The surface covered by this binder was built from two helical stretches of the target and their adjoining loops, one of them rich in glycine. The target was a lysozyme inhibitor LprI-like N-terminal domain-containing protein from Gammaproteobacteria, and the binder was a helical minibinder of 83 residues. All structures and changes in binding described here were computed, not measured.

Target sequence: MKIRVALLLVLLLPFSSHAQEFVEKPINKFPTLADFSSVSEFENNINEYVQECLYNSGGGSLVRRCFVSYELWDRELNHYYQLLYKSSDESTKKLLIMSQRSWLKSRDDTIQFNSHLLDDKYNKQGTMYLAMRADEVNTIISPIIKNRALLLKMWFELKGNH

Starting binder: SLPEEFDDLLELFVAYFGTGNPKGAAEVMKKIRSMARATGDPDVISVAEKLAAKAASASTEEEKREVGELAMELHSLYEKAMA

Predicted starting complex, target first:
Amino acid sequence: MKIRVALLLVLLLPFSSHAQEFVEKPINKFPTLADFSSVSEFENNINEYVQECLYNSGGGSLVRRCFVSYELWDRELNHYYQLLYKSSDESTKKLLIMSQRSWLKSRDDTIQFNSHLLDDKYNKQGTMYLAMRADEVNTIISPIIKNRALLLKMWFELKGNH
Amino acid sequence: SLPEEFDDLLELFVAYFGTGNPKGAAEVMKKIRSMARATGDPDVISVAEKLAAKAASASTEEEKREVGELAMELHSLYEKAMA
């Protein structure tokens, strides 16, 4: 009677190895700002995902995709813009559209200028430089999106209070 | 390759450091220092030790920029040493 050690090792390797692969969370599956009692708690939830994503990345192209703060604040911005738009009469809608167009132009020009500076700063090859660039983009640009989202939220709440 | 592996470790280090995870950064730094010592290159080893120390103590924005500068220097020195 010969039970082979090789058969036992084969059975253990698949279960002990990296059979569970980290799956990026789609933006629409994250909790909304409204689900939290504070902006800080919303942002803490974002950072919890970022740390889990980094832990499972092992380096490489996934690392840069862990930085979701911009996309989540953009989702909140668009949500409150739509709520404010839908709750407004036609004259108010026109003023809101004008405000939004001006902000989008400023945002795009700011992003373009920031990209120029960061391309000059991080003009070397390597995944480290790509990650440093992505982190700095997130640090500089994400607060601009956040501040607009919170302003639109405040305007929507103002209308509701008459 | 070793240069590619080192670059990926530095990538992960700067991501942990930049997102406020000093424990994750310190764990990755252990491997970075091990690989730096394996080069036998005194300049690579010295900058890796300086990076480790600075990252562990950095608190101001200026000190955090210095960590980034040391990481870029280490990347360049390792690439040169392994060329």

Helix 1 of the binder lay across the site, running from the target's Thr127 and Met128 to its Gln51 and Leu54. Helix 4 sat alongside, against the target's Met128, Tyr129 and Met132.

The first step combined L12S and V14S in helix 1. Leu12 had rested on the target's Leu54 and Gly58, and Val14 on its Met128 and Met132. Predicted binding was greatly reduced, and the starting design was kept. The variant could not be placed reliably on the target. Two small polar serines probably removed too much hydrophobic surface, though their effects could not be separated.

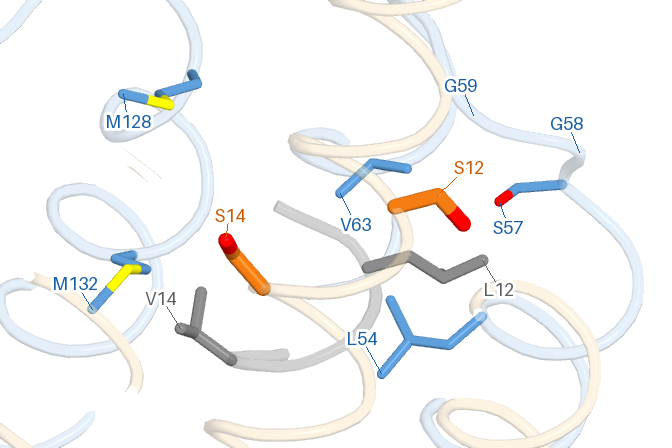
L12S and V14S near target Leu54, Gly58, Met128 and Met132, with old side chains in gray, new ones in orange and target residues in blue. Only one of the repeated predictions is pictured each time, with dashes for its possible hydrogen bonds; only those that persist from model to model count as bonds in the text.

Next came V14F with G18N, changing the valine beside the two target methionines and a glycine that only grazed the target's Asp135. The pair was predicted to be tolerated, ranking about level, and was not kept. Phe14 met the same methionines and Asn18 hydrogen-bonded to Asp135, while the binder's Glu11 traded contacts with target Gly60 and Met128 for a salt bridge to Arg64. Gains and losses may have cancelled.

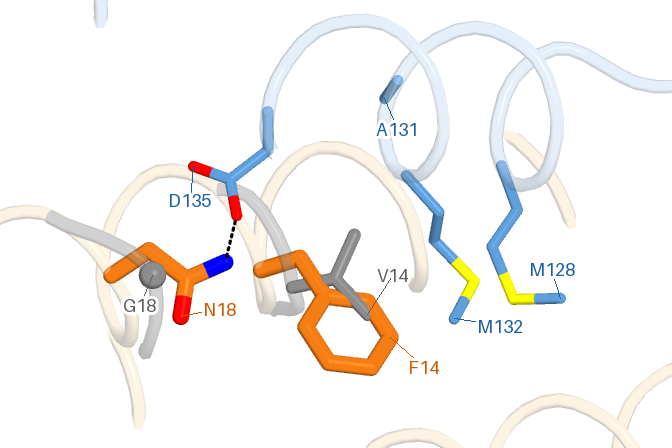
V14F and G18N beside target Met128, Met132 and Asp135.

E4K and A71L were then made together. Glu4, in helix 1, had no lasting contact with the target, and Ala71, in helix 4, only just reached its Met128. This variant ranked higher and became the best design so far. Lys4 also stayed clear of the target, whereas Leu71 settled against Met128, and the binder's Val14 shifted from that methionine to Ala131. Better hydrophobic cover from the leucine is a plausible reason, but neither mutation was tried alone.

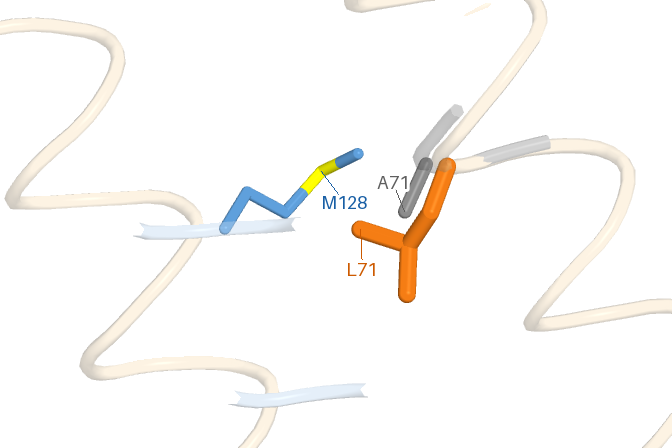
A71L next to target Met128.

On that background, M72K replaced a helix 4 methionine that lay against the target's Tyr129 and Met132. It was predicted to be severely damaging and was dropped. No dependable bound structure emerged, probably because a charged amine is costly to bury between an aromatic ring and a methionine.

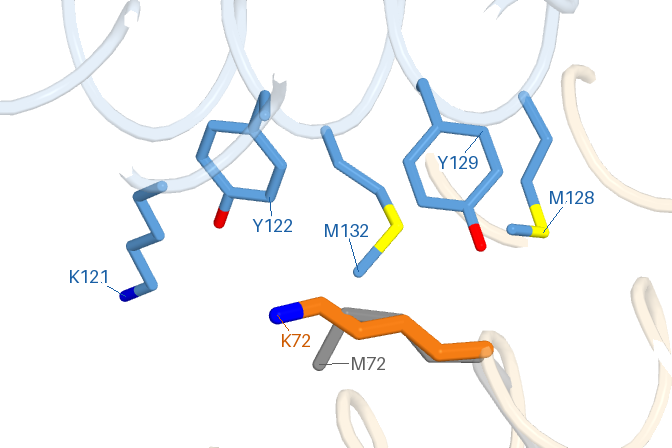
M72K among target Tyr122, Tyr129 and Met132.

The following step introduced two tyrosines, L12Y and N21Y. Leu12 had touched the target's Leu54, and Asn21, in the loop after helix 1, had hydrogen-bonded to its Gln51. The variant ranked far below the best design so far, with no convincing placement on the target. The large rings may have crowded this edge of the interface or cost the hydrogen bond, and either could have been responsible.

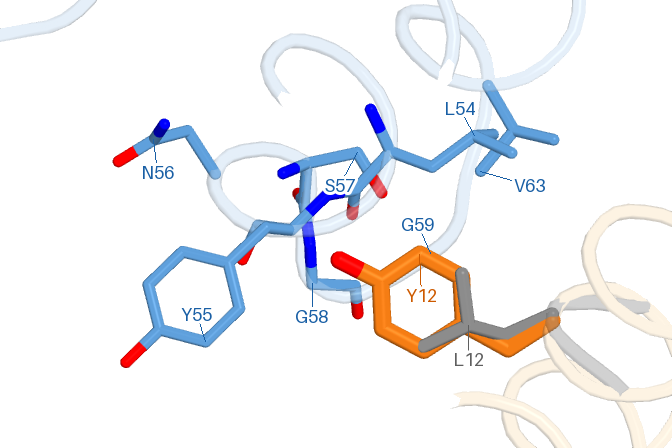
L12Y, laid onto the earlier design's pose, near target Leu54, Tyr55 and Gly59.

D7E was paired with L71Y. Asp7 had sat against the target's Gly126 and Thr127, hydrogen-bonding to the backbone of Thr127 and Met128, while Leu71 covered the Met128 side chain. Predicted binding was sharply reduced, and the arrangement of the complex became uncertain. Aspartate is well suited to capping the start of a helix, as it appeared to do on the target here, and glutamate's extra carbon could have spoiled that geometry. The bulk of the tyrosine could equally have been at fault.

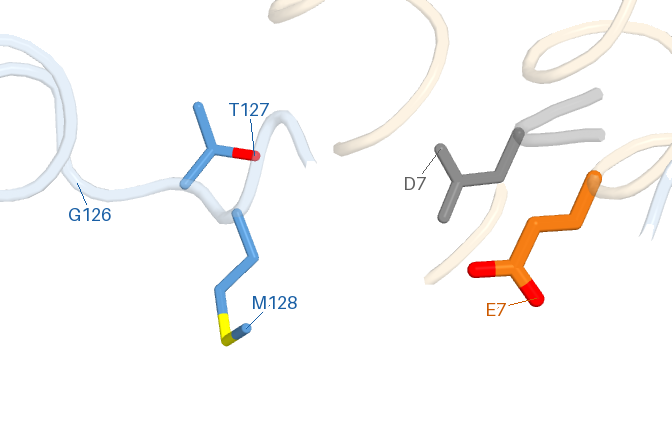
D7E beside target Gly126, Thr127 and Met128.

V14I and H75W followed. Val14 now contacted the target's Ala131 and Met132, and His75, in helix 4, leaned on its Met128 and Tyr129. Together the mutations were predicted to be very damaging, leaving no trustworthy model of the complex. Position 14 had accepted a larger phenylalanine in another pairing, which casts some suspicion on the tryptophan without settling the matter.

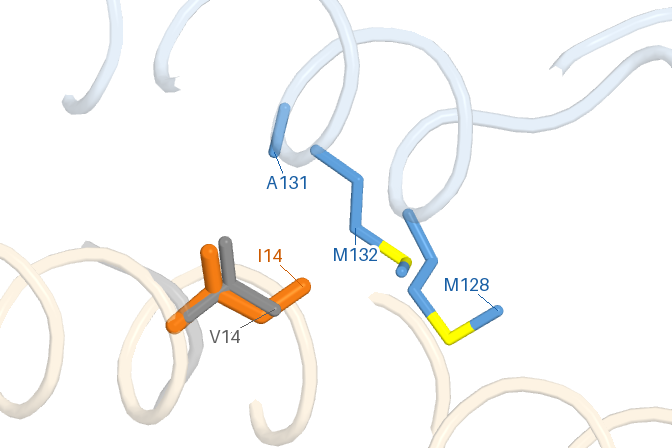
V14I facing target Met128, Ala131 and Met132.

H75L changed only that histidine, at its place on the target's Met128 and Tyr129. The design ranked lower and was set aside. Leu75 touched the same two residues, and the binder's Glu11 gained a salt bridge to target Arg64, so the contacts did not explain the decline. Histidine's polarity or shape may have suited the spot better.

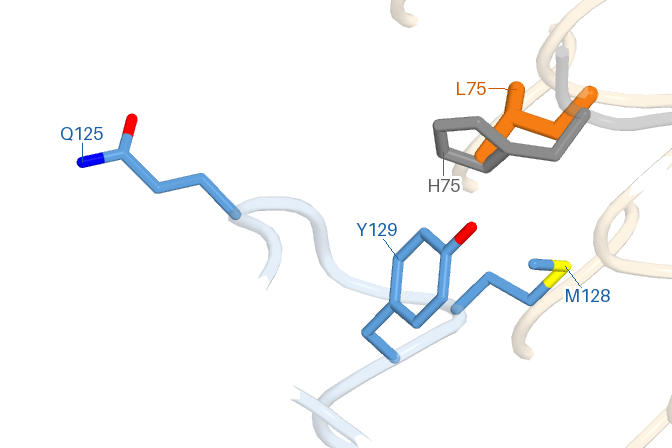
H75L near target Gln125, Met128 and Tyr129.

Another step combined D7F with L71M, replacing the aspartate bonded to the target's backbone and the leucine on its Met128. This ranked much lower, and no binding mode could be assigned with confidence. A phenylalanine side chain cannot supply the aspartate's hydrogen bonds, which is a likely cause. However, both mutations of Asp7 had come with a change at Leu71, so the two positions remained entangled.

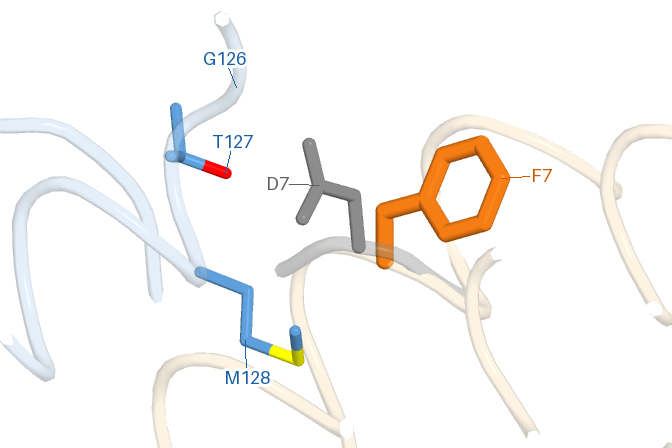
D7F next to target Gly126, Thr127 and Met128.

E27K reversed a charge in helix 2, where Glu27 made no persistent contact with the target. Predicted binding was greatly improved, and the mutation joined E4K and A71L in the best design so far. Lys27 made no steady contact either, so the interface offered no explanation. An effect on long-range electrostatics or on the stability of this acidic binder is conceivable.

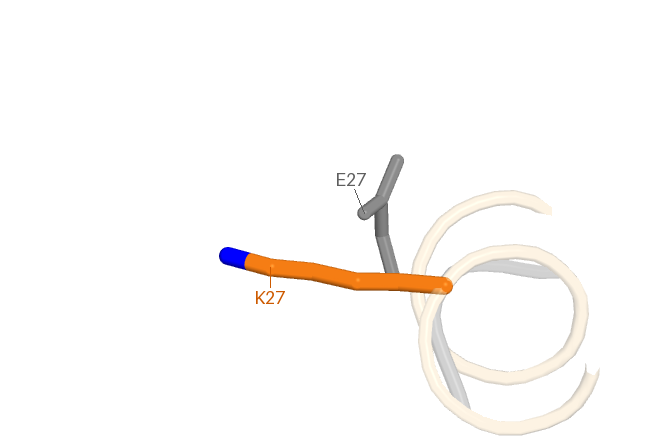
E27K, with no target residue close enough to be drawn.

In the updated design, H75F put a different ring in place of the histidine lying on target Met128 and Tyr129. The variant ranked far lower. Yet Phe75 kept both contacts and reached the target's Lys124 and Gly126, while the binder's Glu79 formed a salt bridge with Lys124 and its Glu11 a hydrogen bond with Thr127. The added contacts did not account for the result. Taken with H75L, it suggested that a purely hydrophobic side chain was a poor substitute for the small polar ring.

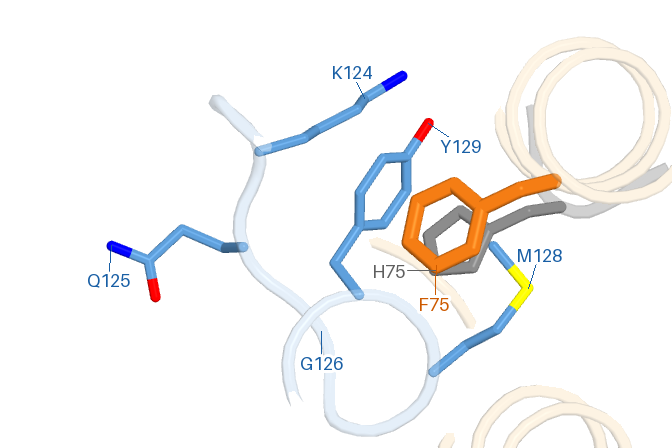
H75F among target Lys124, Gly126, Met128 and Tyr129.

L10F enlarged a helix 1 leucine that rested on the target's Met128. It was predicted to be strongly damaging. Phe10 still touched Met128, but the binder's Asp7 lost hydrogen bonds to Thr127 and Met128, and its Asp8 lost one to Thr127. The ring may have nudged helix 1 out of line with these polar partners.

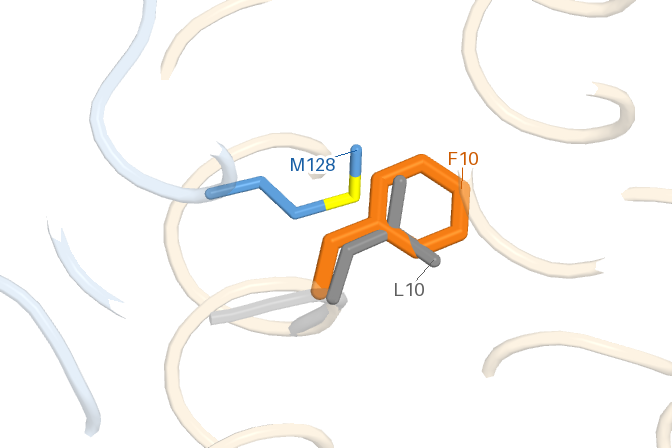
L10F beside target Met128.

The same leucine, again starting from its contact with target Met128, was next changed by L10H. Predicted binding was much reduced, and the binder found no well-defined position. Since both a polar and a nonpolar ring had fared badly, the site probably favored leucine's aliphatic shape.

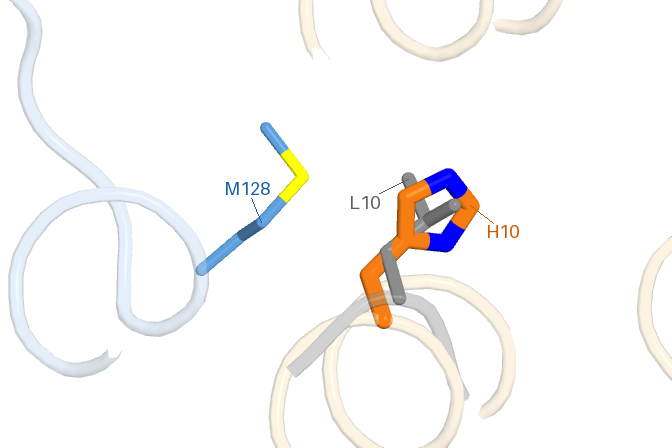
L10H beside target Met128.

D8E was then tried with H75F. Asp8, in helix 1, had hydrogen-bonded to the target's Thr127, and His75 lay on its Met128 and Tyr129. The pair ranked far beneath the best design so far. Glu8 gave up the hydrogen bond and touched target Gly60, while Phe75 met Gly126, Met128 and Tyr129. H75F alone had already been very costly, so this showed only that D8E did not rescue it.

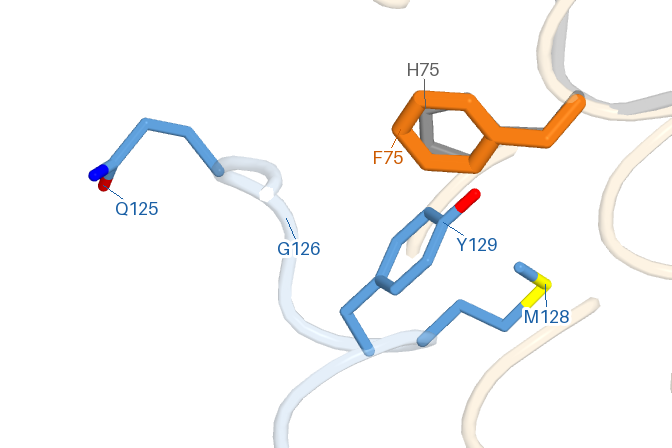
H75F near target Gly126, Met128 and Tyr129.

E11A shortened a glutamate in the middle of helix 1. Glu11 had hydrogen-bonded to the backbone of the target's Gly60, formed a salt bridge with Arg64, and lain against Gly60, Val63, Thr127 and Ala131. The mutation was predicted to be advantageous and was kept. Ala11 touched only Thr127, but the binder's Ala15 gained contact with target Phe67, Leu71 with Met132, and Met72 with Tyr122. Burying the carboxylate may have cost more than its bonds repaid, and alanine may have let the surfaces close together.

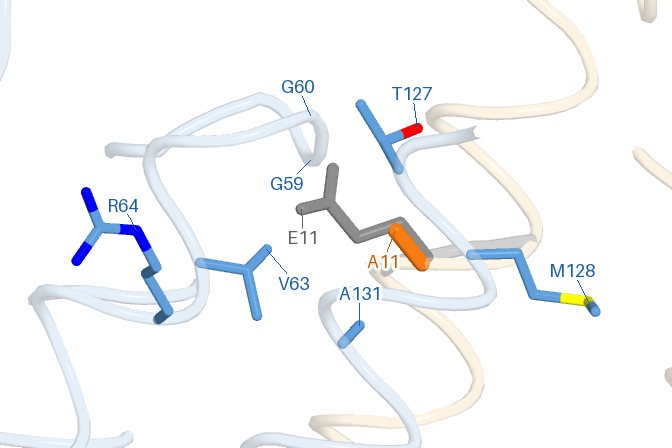
E11A with target Gly60, Val63, Arg64, Thr127 and Ala131.

The best design overall carried E4K, E11A, E27K and A71L. It ranked far higher than the start, and its interface was predicted with confidence.

Final binder: SLPKEFDDLLALFVAYFGTGNPKGAAKVMKKIRSMARATGDPDVISVAEKLAAKAASASTEEEKREVGELLMELHSLYEKAMA

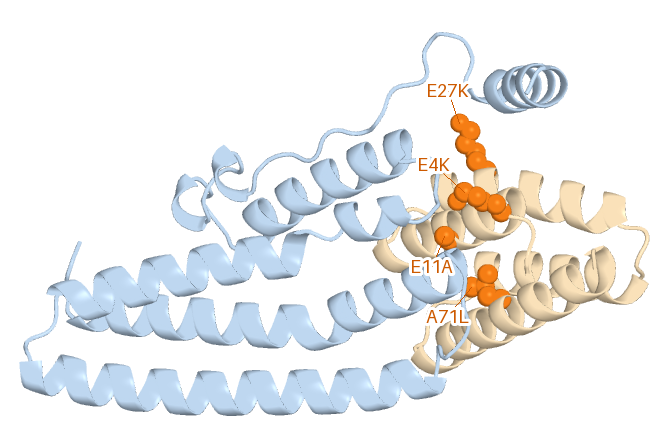
The final complex, with the target in pale blue, the binder in pale orange and the side chains that differ from the start as orange spheres.

Against this target, the predictions favored a binder that surrounded Met128, Tyr129 and Met132 with medium-sized nonpolar side chains, supplied by Leu10, Val14, Leu71 and Met72, and with histidine at position 75. At one end of helix 1, the short carboxylates of Asp7 and Asp8 bonded around target Thr127. Toward the other, Leu12, Ala15, Tyr16 and Thr19 covered the target's Val50, Leu54 and Phe67, with Thr19 and Asn21 bonding to Gln51, although none of these polar or edge contacts was tested singly. Alanine was preferred to glutamate at binder position 11, as was lysine at position 27, away from the interface. The clearest things to avoid were rings at position 10, lysine at 72, and leucine or phenylalanine at 75, even where the model gained contacts.